The target is a DUF3343 domain-containing protein from Actinomycetota, possibly one domain of it: MNESNCYVILFDSTHQALSGEKALKEGGIKHAVINTPREFSVDCGISLRVEPHLKDDAVSALDAGGVMHAGVEPYRSRWK

The starting binder is an antibody Fv, numbered sequentially along each chain: VH: QVQLQESGPGLVKPSQTLSLTCTVSAYSITSRDLWNWIRQHPGKGLEWIGYINDKGKTYYNPSLKSRVTISRDTSKNQFSLKLSSVTAADTAVYYCARYSYSGDGASWGQGTTLTVSS VL: DIQMTQSPSSLSASVGDRVTITCRASQNIYFKLAWYQQKPGKVPKPLIYSASNLQSGVPSRFSGSGSGTDFTLTISSLQPEDVATYFCHQLLMKPFTFGAGTKLELK

Co-folded model of the target and the binder:
């Protein structure tokens, strides 16, 4: 089976993505802001990438902050 | 290599609707990218007008939103700008441009001058 | 709207000089910044995307740096053909906006 190495949190708007980034930062959750991968069909050009072990913590932080998102998808990222 | 070419009338009278077409070659406008219109006024900076995306959804600069329509014809691989109720303030060079959705760069047309004059 | 403030508005430099042009965003735009070069009567030419990545075909003397709100375009050794106006452009939040430009001239 191939092989995601991260999760990407998708958003429908830039405002939601910025709120999400703030929520993860305030929750102390390691993340990166990335360009939305071409395979995902959403209206927002930025997404948040988290390591797999942080996925549930990240979703919890978004929920606690009332941040809407458009999905949390496994993804294979080339790290920089 | 993607190429974009604007076409349109060059001269438009006040109160009319400006209509421009961008013809795209060597690349499909249904590919995942943003298909933009930008303008540059004489002696001023650049102004983003709006885009239509690969799914046909449009976003417009709020400063122009009530007067702007961007549309596409996927069978001709073209996208178009209509700007209604033009005035002298709409005189500019108009560009069409592909912005990469992933942030990998941009490609611009050569621009077409539109003059609004009686 | 995100305002993009460029400085200086103009500068003069000699062939071989290291030139820096700055761009400040009114709020955090992360890496979502592009640099453009425009020569008189020509279409803006993309130079840099995502703050630091060189567009294909752009000479390596051009580089971009910065993130967040403060960004820099650097020409390591100015050439005569680099005389142009340079614009920054943010692509984080619609409406996408441009700086007012920096006019670069030879001394």
């Amino acid at each position: 089976m191939n092989e995601s190495n991260c999760y990407v949190i998708l958003f429908d708007s830039t405002h939601q993505a910025l709120s999400g980034e703030k929520a993860l930062k305030e929750g102390g959750i390691k993340h990166a802001v990335i360009n939305t991968p071409r395979e995902f069909s959403v209206d927002c050009g930025i997404s948040l990438r988290v390591e797999p072990h942080l996925k549930d913590d990240a979703v919890s932080a978004l929920d606690a902050g009332g941040v809407m998102h458009a999905g949390v998808e496994p993804y294979r990222s080339r790290w920089k | 290599q993607v190429q974009l070419q604007e076409s349109g009338p060059g001269l438009v009278k006040p109160s009319q609707t400006l209509s421009l077409t961008c013809t795209v070659s060597a690349y499909s406008i249904t590919s995942r990218d943003l298909w933009n219109w930008i303008r540059q006024h004489p002696g001023k900076g650049l102004e983003w007008i709006g885009y239509i995306n690969d799914k046909g959804k449009t976003y417009y600069n709020p400063s122009l939103k009530s007067r702007v329509t961007i549309s596409r014809d996927t069978s001709k691989n073209q996208f178009s700008l209509k700007l209604s109720s033009v005035t002298a303030a709409d005189t500019a060079v108009y560009y069409c441009a592909r912005y990469s959705y992933s942030g990998d760069g941009a490609s611009w047309g050569q621009g077409t001058t539109l003059t609004v004059s009686s | 709207d995100i305002q993009m403030t460029q400085s200086p508005s103009s500068l003069s430099a000699s062939v071989g000089d290291r030139v820096t042009i700055t761009c400040r965003a009114s709020q955090n735009i992360y890496f979502k910044l592009a640099w453009y070069q425009q020569k008189p009567g020509k279409v803006p030419k993309p130079l840099i995307y995502s703050a630091s990545n060189l567009q294909s075909g752009v000479p390596s003397r051009f580089s971009g740096s910065g993130s967040g709100t403060d960004f820099t375009l650097t020409i390591s050794s100015l050439q005569p053909e680099d005389v142009a106006t340079y614009f920054c452009h943010q692509l984080l939040m619609k409406p996408f906006t441009f700086g007012a430009g920096t006019k670069l001239e030879l001394k």

The site has two parts. The heavy chain meets a target loop running from Arg38 to Gly45, while the light chain covers helical Thr14, Leu18 and Glu21 and strand residues Val33, Ile34, Asn35 and Ile46. No design here was made or assayed, so all structures and binding effects are predictions. Each round modifies the incumbent, the leading design at that point, and is compared with it.

Round 1 pairs light-chain Phe31→Leu with Leu92→Tyr and is predicted to weaken binding sharply. In the incumbent, Phe31 of CDR-L1 lies across target Val33, Ile34 and Asn35. Leu92 of CDR-L3 rests against target Thr14 and Ile46, and its backbone hydrogen-bonds to Thr14. The variant cannot be placed reliably, so a lost aromatic face and added bulk are both possible causes.

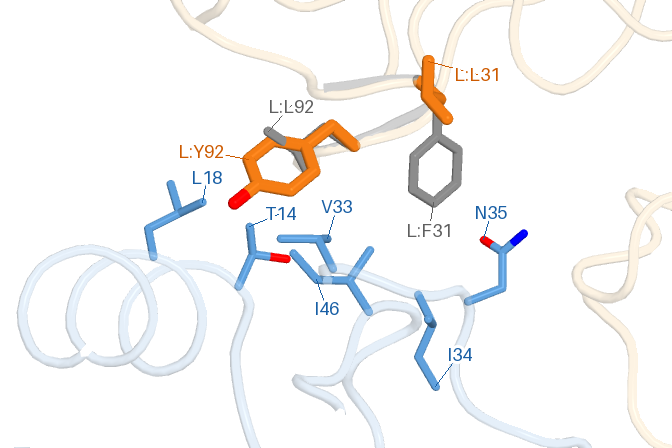
Light-chain Phe31→Leu and Leu92→Tyr overlaid on the incumbent's pose, with old side chains gray, new ones orange, and target residues including Thr14, Val33 and Ile46 blue. Only one of the repeated predictions is pictured each time, with dashes for its possible hydrogen bonds; the text goes by what most predictions agree on, which may be fewer bonds.

In round 2, heavy-chain Lys57→Arg and Ser100→Thr are predicted to strengthen binding. Arg57 in CDR-H2 retains the salt bridge to target Asp43, though not the lysine's packing. Thr100 in CDR-H3, like the serine, only grazes target Arg38. Elsewhere, heavy-chain Arg32 trades a hydrogen bond to the target Phe40 backbone for contact with Ser41, and heavy-chain Tyr101 reaches target Cys44. The gain may therefore be indirect. Both substitutions enter the incumbent.

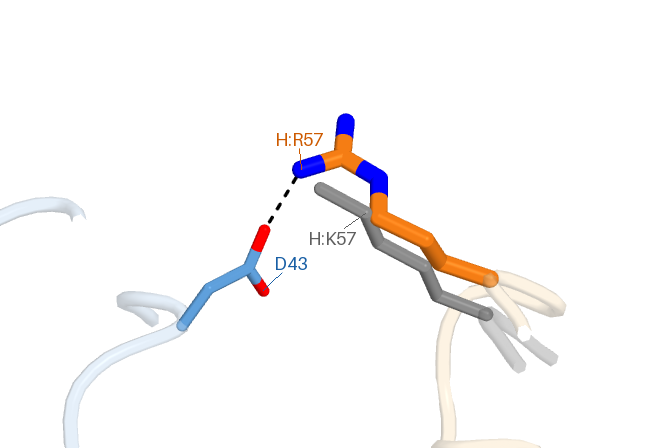
Heavy-chain Lys57→Arg beside target Asp43.

Round 3 tests heavy-chain Asp33→Tyr with Ser102→Arg, and predicted binding is much weaker. Tyr33 in CDR-H1 gives up the aspartate's salt bridge to target Arg38. Arg102 keeps the serine's contact with target Asn35 and hydrogen-bonds to the Thr36 backbone, but brings positive charge up against Arg38. The pose shifts, and heavy-chain Tyr27 and Asn53 lose hydrogen bonds to target Arg38 and Asp43, respectively. Removing an acid while adding a base plausibly makes this pocket inhospitable to arginine.

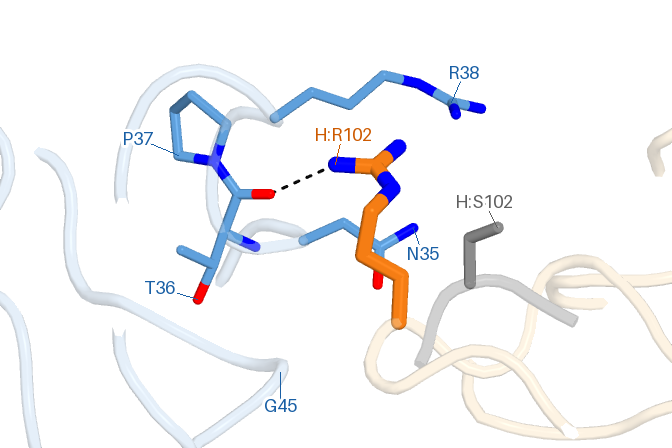
Heavy-chain Ser102→Arg near target Asn35, Thr36 and Arg38, with the earlier binder overlaid on the new pose.

Round 4 combines heavy-chain Thr100→Gly with light-chain Met93→Gln, which is predicted to weaken binding. Gly100 loses the marginal contact with target Arg38. Met93 lies against target His15, whereas the more polar Gln93 only brushes Thr14. Heavy-chain Arg32 also leaves target Ser41, while gaining a backbone hydrogen bond to Arg38. Reduced packing or a more flexible CDR-H3 could be responsible.

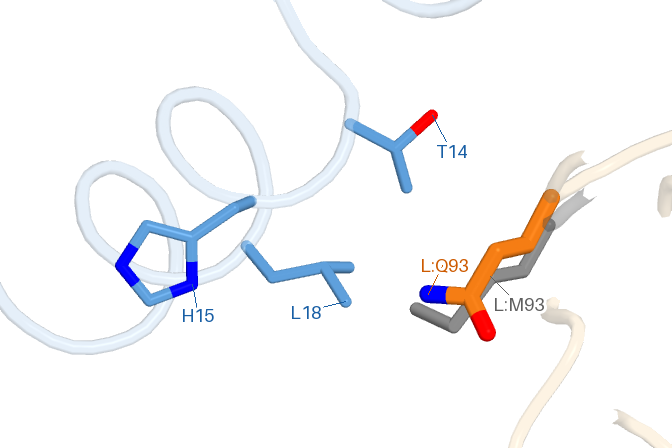
Light-chain Met93→Gln beside target Thr14, His15 and Leu18.

Heavy-chain Arg57→Ser and light-chain Tyr30→Arg, in round 5, are predicted to weaken binding severely. Serine cannot form the salt bridge to target Asp43. Tyr30 in CDR-L1 suits a mixed patch, with its ring against target Leu18 and Val33 and its hydroxyl bonded to Glu21. Arginine might pair with that glutamate but would probably cover the nonpolar residues poorly. No dependable pose emerges to test this.

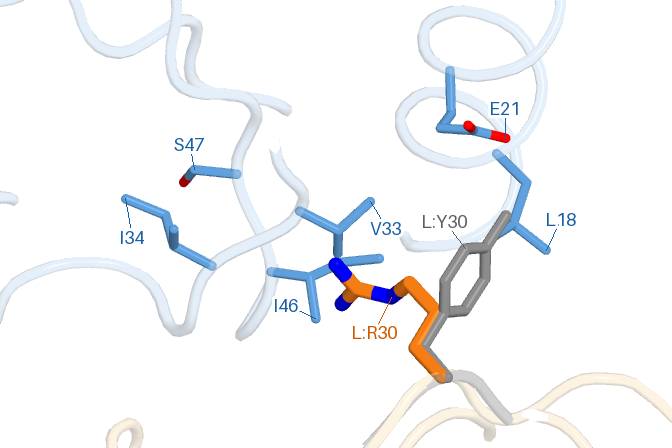
Light-chain Tyr30→Arg overlaid on the incumbent's pose near target Leu18, Glu21 and Val33.

Round 6 introduces heavy-chain Tyr27→His and light-chain Ser50→Pro, with a large predicted weakening of binding. The shorter His27 in CDR-H1 does not maintain the hydrogen bond to target Arg38. Pro50 in CDR-L2 lacks a hydroxyl and loses the serine's hydrogen bond to target Asn35. Heavy-chain Tyr101 also releases the target Val42 backbone, and new backbone bonds from heavy-chain Arg32 to target Phe40 and Val42 apparently do not compensate.

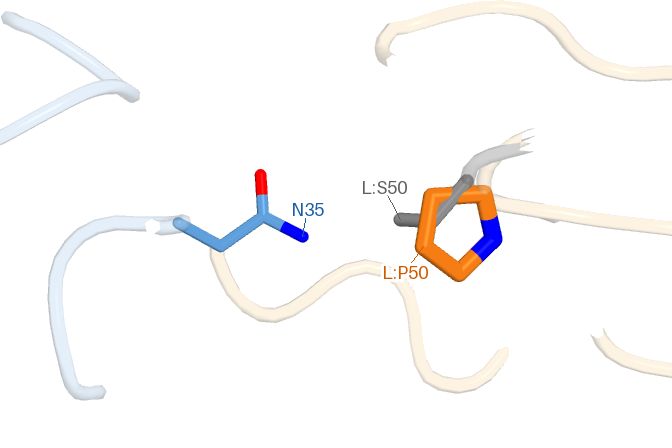
Light-chain Ser50→Pro beside target Asn35.

Round 7 makes heavy-chain Arg32→Asn and Arg57→His, which together are predicted to strengthen binding. Asn32 in CDR-H1 keeps the packing against target Arg38 and the hydrogen bond to its backbone, but gives up Ser41, as does heavy-chain Lys55. His57 replaces the salt bridge to target Asp43 with a hydrogen bond and close packing. Less positive charge near Arg38 may help, as may the fit of the histidine ring. Both substitutions are carried forward.

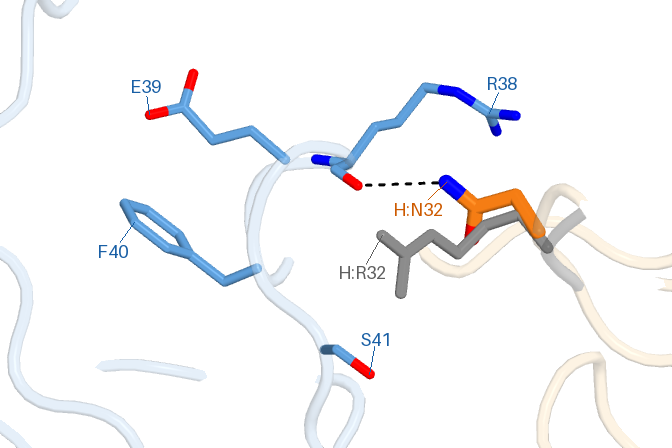
Heavy-chain Arg32→Asn alongside target Arg38 through Ser41.

In round 8, heavy-chain Ser102→Glu accompanies light-chain Phe31→Leu, and predicted binding weakens greatly. The small serine in contact with target Asn35 becomes larger and charged, while the phenyl ring over target Val33 to Asn35 is again removed. The complex is too uncertain to show whether glutamate could reach target Arg38.

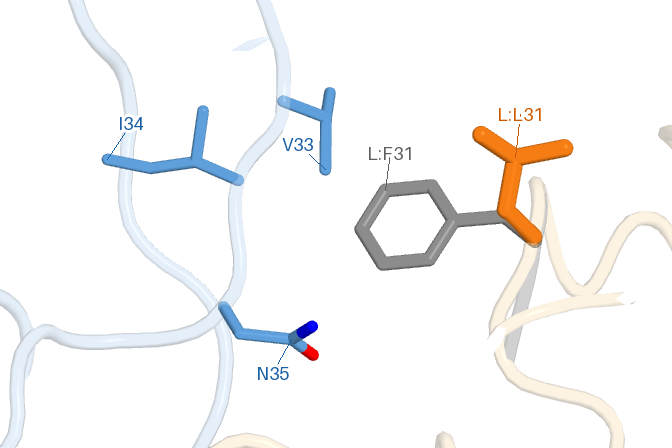
Light-chain Phe31→Leu overlaid on the incumbent's pose against target Val33, Ile34 and Asn35.

Round 9, heavy-chain Arg98→Trp with light-chain Phe31→Gln, is also predicted to weaken binding heavily. Tryptophan removes a like charge near target Arg38 but adds bulk at the base of CDR-H3. Glutamine offers a flexible, polar side chain to the target strand that phenylalanine covers. No trustworthy pose results, and any benefit from charge relief is hidden.

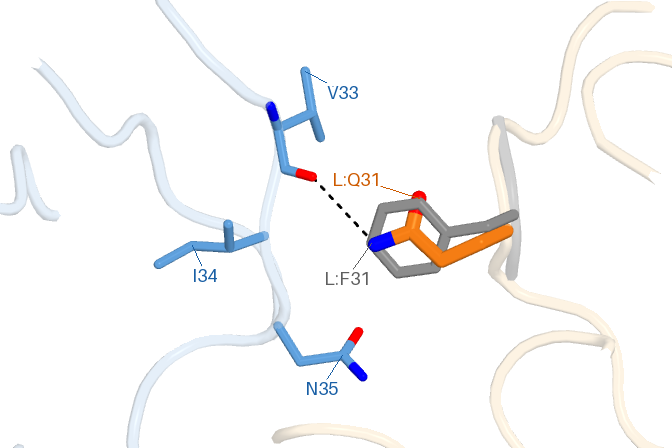
Light-chain Phe31→Gln with target Val33, Ile34 and Asn35.

Round 10 makes light-chain Tyr30→Phe and Phe31→Leu, and binding is predicted to be far weaker. Phe30 lacks the hydroxyl that bonds to target Glu21, and Leu31 offers less flat surface to the target strand. Although both substitutions are conservative, the binder's placement becomes uncertain, suggesting that hydrophobicity alone is insufficient here.

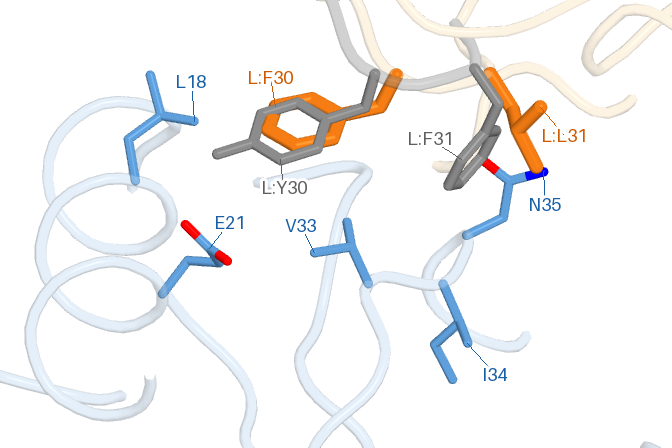
Light-chain Tyr30→Phe and Phe31→Leu near target Leu18, Glu21 and Val33 through Asn35.

Heavy-chain Asn53→Ser and Thr100→Tyr, in round 11, are predicted to weaken binding substantially. The shorter Ser53 in CDR-H2 loses the hydrogen bond to target Asp43. Tyr100 gains real contact with target Arg38, but heavy-chain Asn32 loses its bond to that residue's backbone. Heavy-chain Tyr59 also loses its bond to Asp43, and His57 its packing there. The new aromatic contact seems a poor exchange for this polar network.

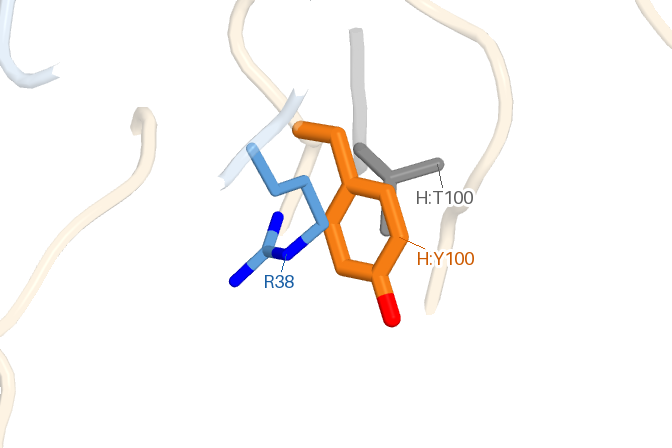
Heavy-chain Thr100→Tyr beside target Arg38.

Round 12 applies heavy-chain Asn32→Gly and His57→Lys, for which weaker binding is predicted. Gly32 loses both the packing and the hydrogen bond at target Arg38. Lys57 forms a salt bridge to target Asp43, but heavy-chain Lys55 loses its own, so the ion pair appears merely to move between neighbors while the histidine's contacts disappear.

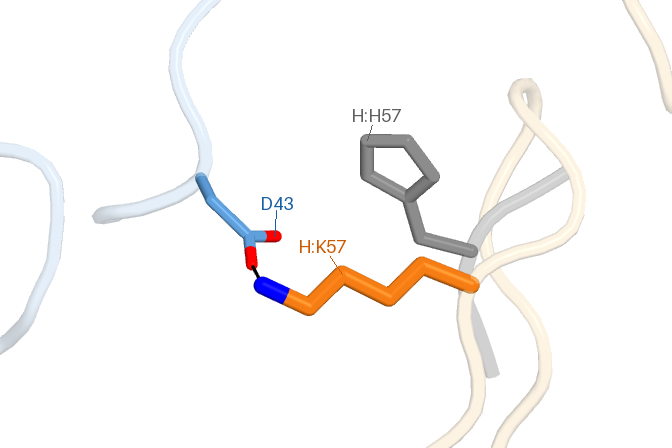
Heavy-chain His57→Lys beside target Asp43.

In round 13, light-chain Tyr30→Arg with Lys94→Asp is predicted to weaken binding drastically. The tyrosine spanning target Leu18, Glu21 and Val33 is again removed. Lys94 in CDR-L3 only skirts target Asp43, but aspartate there could repel it. The variant has no reliable placement, so neither explanation can be checked.

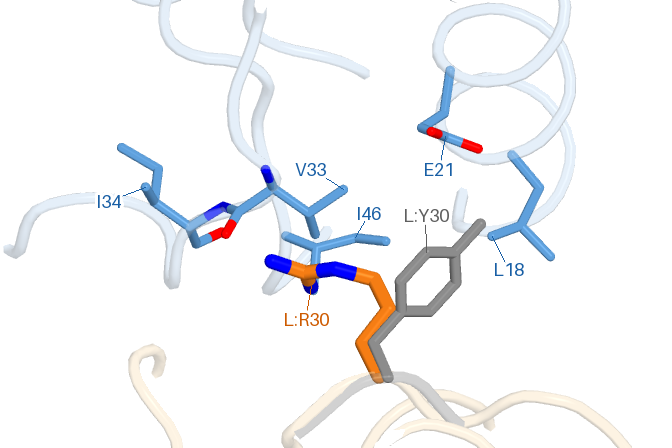
Light-chain Tyr30→Arg overlaid on the incumbent's pose by target Leu18, Glu21, Val33 and Ile46.

Round 14 tests heavy-chain Asn32→Asp and Arg98→Tyr, which are predicted to weaken binding. The charges look favorable, since Asp32 forms a salt bridge with target Arg38 and Tyr98, only just touching it, removes a like charge. However, the asparagine's packing and hydrogen bond are lost. Heavy-chain Tyr101 also moves from target Thr36, Val42 and Cys44 toward Asp43, which may outweigh the electrostatic gain.

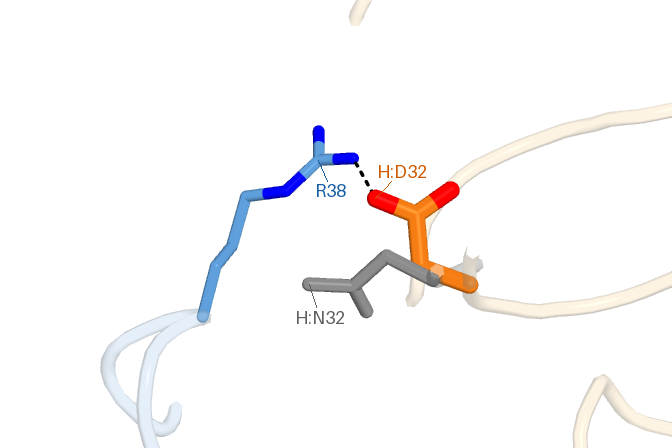
Heavy-chain Asn32→Asp beside target Arg38.

Round 15 joins heavy-chain Arg98→Pro with Thr100→Ile, and predicted binding weakens markedly. Pro98 makes no persistent target contact, and Ile100 remains at the fringe of target Arg38. The losses appear in CDR-H2, where Lys55 and His57 both disengage from target Asp43. Proline may distort CDR-H3, but the local contacts do not explain this distant effect.

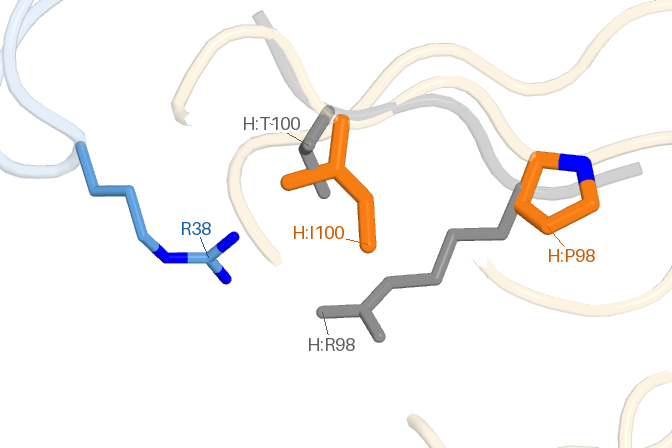
Heavy-chain Arg98→Pro and Thr100→Ile near target Arg38.

The best design overall is that of round 7, predicted to bind far more strongly than the start, with a confidently modelled interface. It differs by heavy-chain Arg32→Asn, Lys57→His and Ser100→Thr.

Its sequence is: VH: QVQLQESGPGLVKPSQTLSLTCTVSAYSITSNDLWNWIRQHPGKGLEWIGYINDKGHTYYNPSLKSRVTISRDTSKNQFSLKLSSVTAADTAVYYCARYTYSGDGASWGQGTTLTVSS VL: DIQMTQSPSSLSASVGDRVTITCRASQNIYFKLAWYQQKPGKVPKPLIYSASNLQSGVPSRFSGSGSGTDFTLTISSLQPEDVATYFCHQLLMKPFTFGAGTKLELK

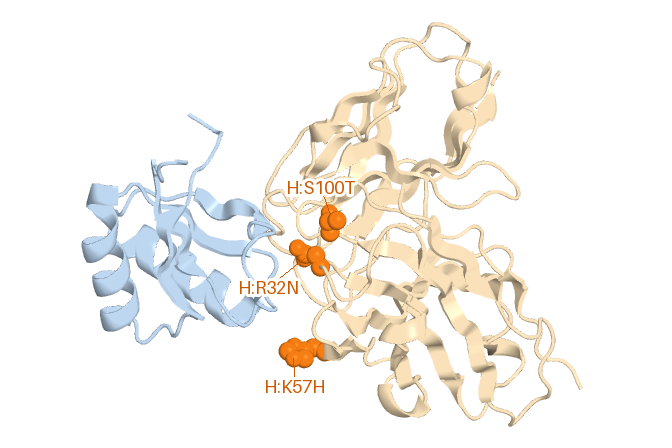
The final complex, with the target pale blue, the binder pale orange and side chains that differ from the start as orange spheres.

Because substitutions came in pairs, individual preferences remain inferences. On the helix and strand, the predictions favor light-chain Tyr30, with both ring and hydroxyl, and aromatic Phe31. Every variant altering either loses a reliable pose. They also favor keeping light-chain Leu92 against target Thr14 and Ile46, and hydrogen-bonding groups at light-chain Lys32 and Ser50 for target Asn35.

On the loop, the predictions favor surrounding target Arg38 with acidic Asp33, hydroxyl-bearing Tyr27 and neutral Asn32 from the heavy chain. Target Asp43 is best served by hydrogen bonds from heavy-chain Asn53, His57 and Tyr59 and a salt bridge from Lys55. In CDR-H3, they favor Tyr101 lying on target Thr36, Cys44 and Gly45, flanked by small polar Thr100 and Ser102.

The predictions argue against added bulk or charge at those flanking positions, and against glycine or proline at the contact positions tried. Heavy-chain Arg98 looks mismatched beside target Arg38, yet no variant replacing it improves predicted binding, so a better charge pairing should be avoided if it costs established packing and hydrogen bonds.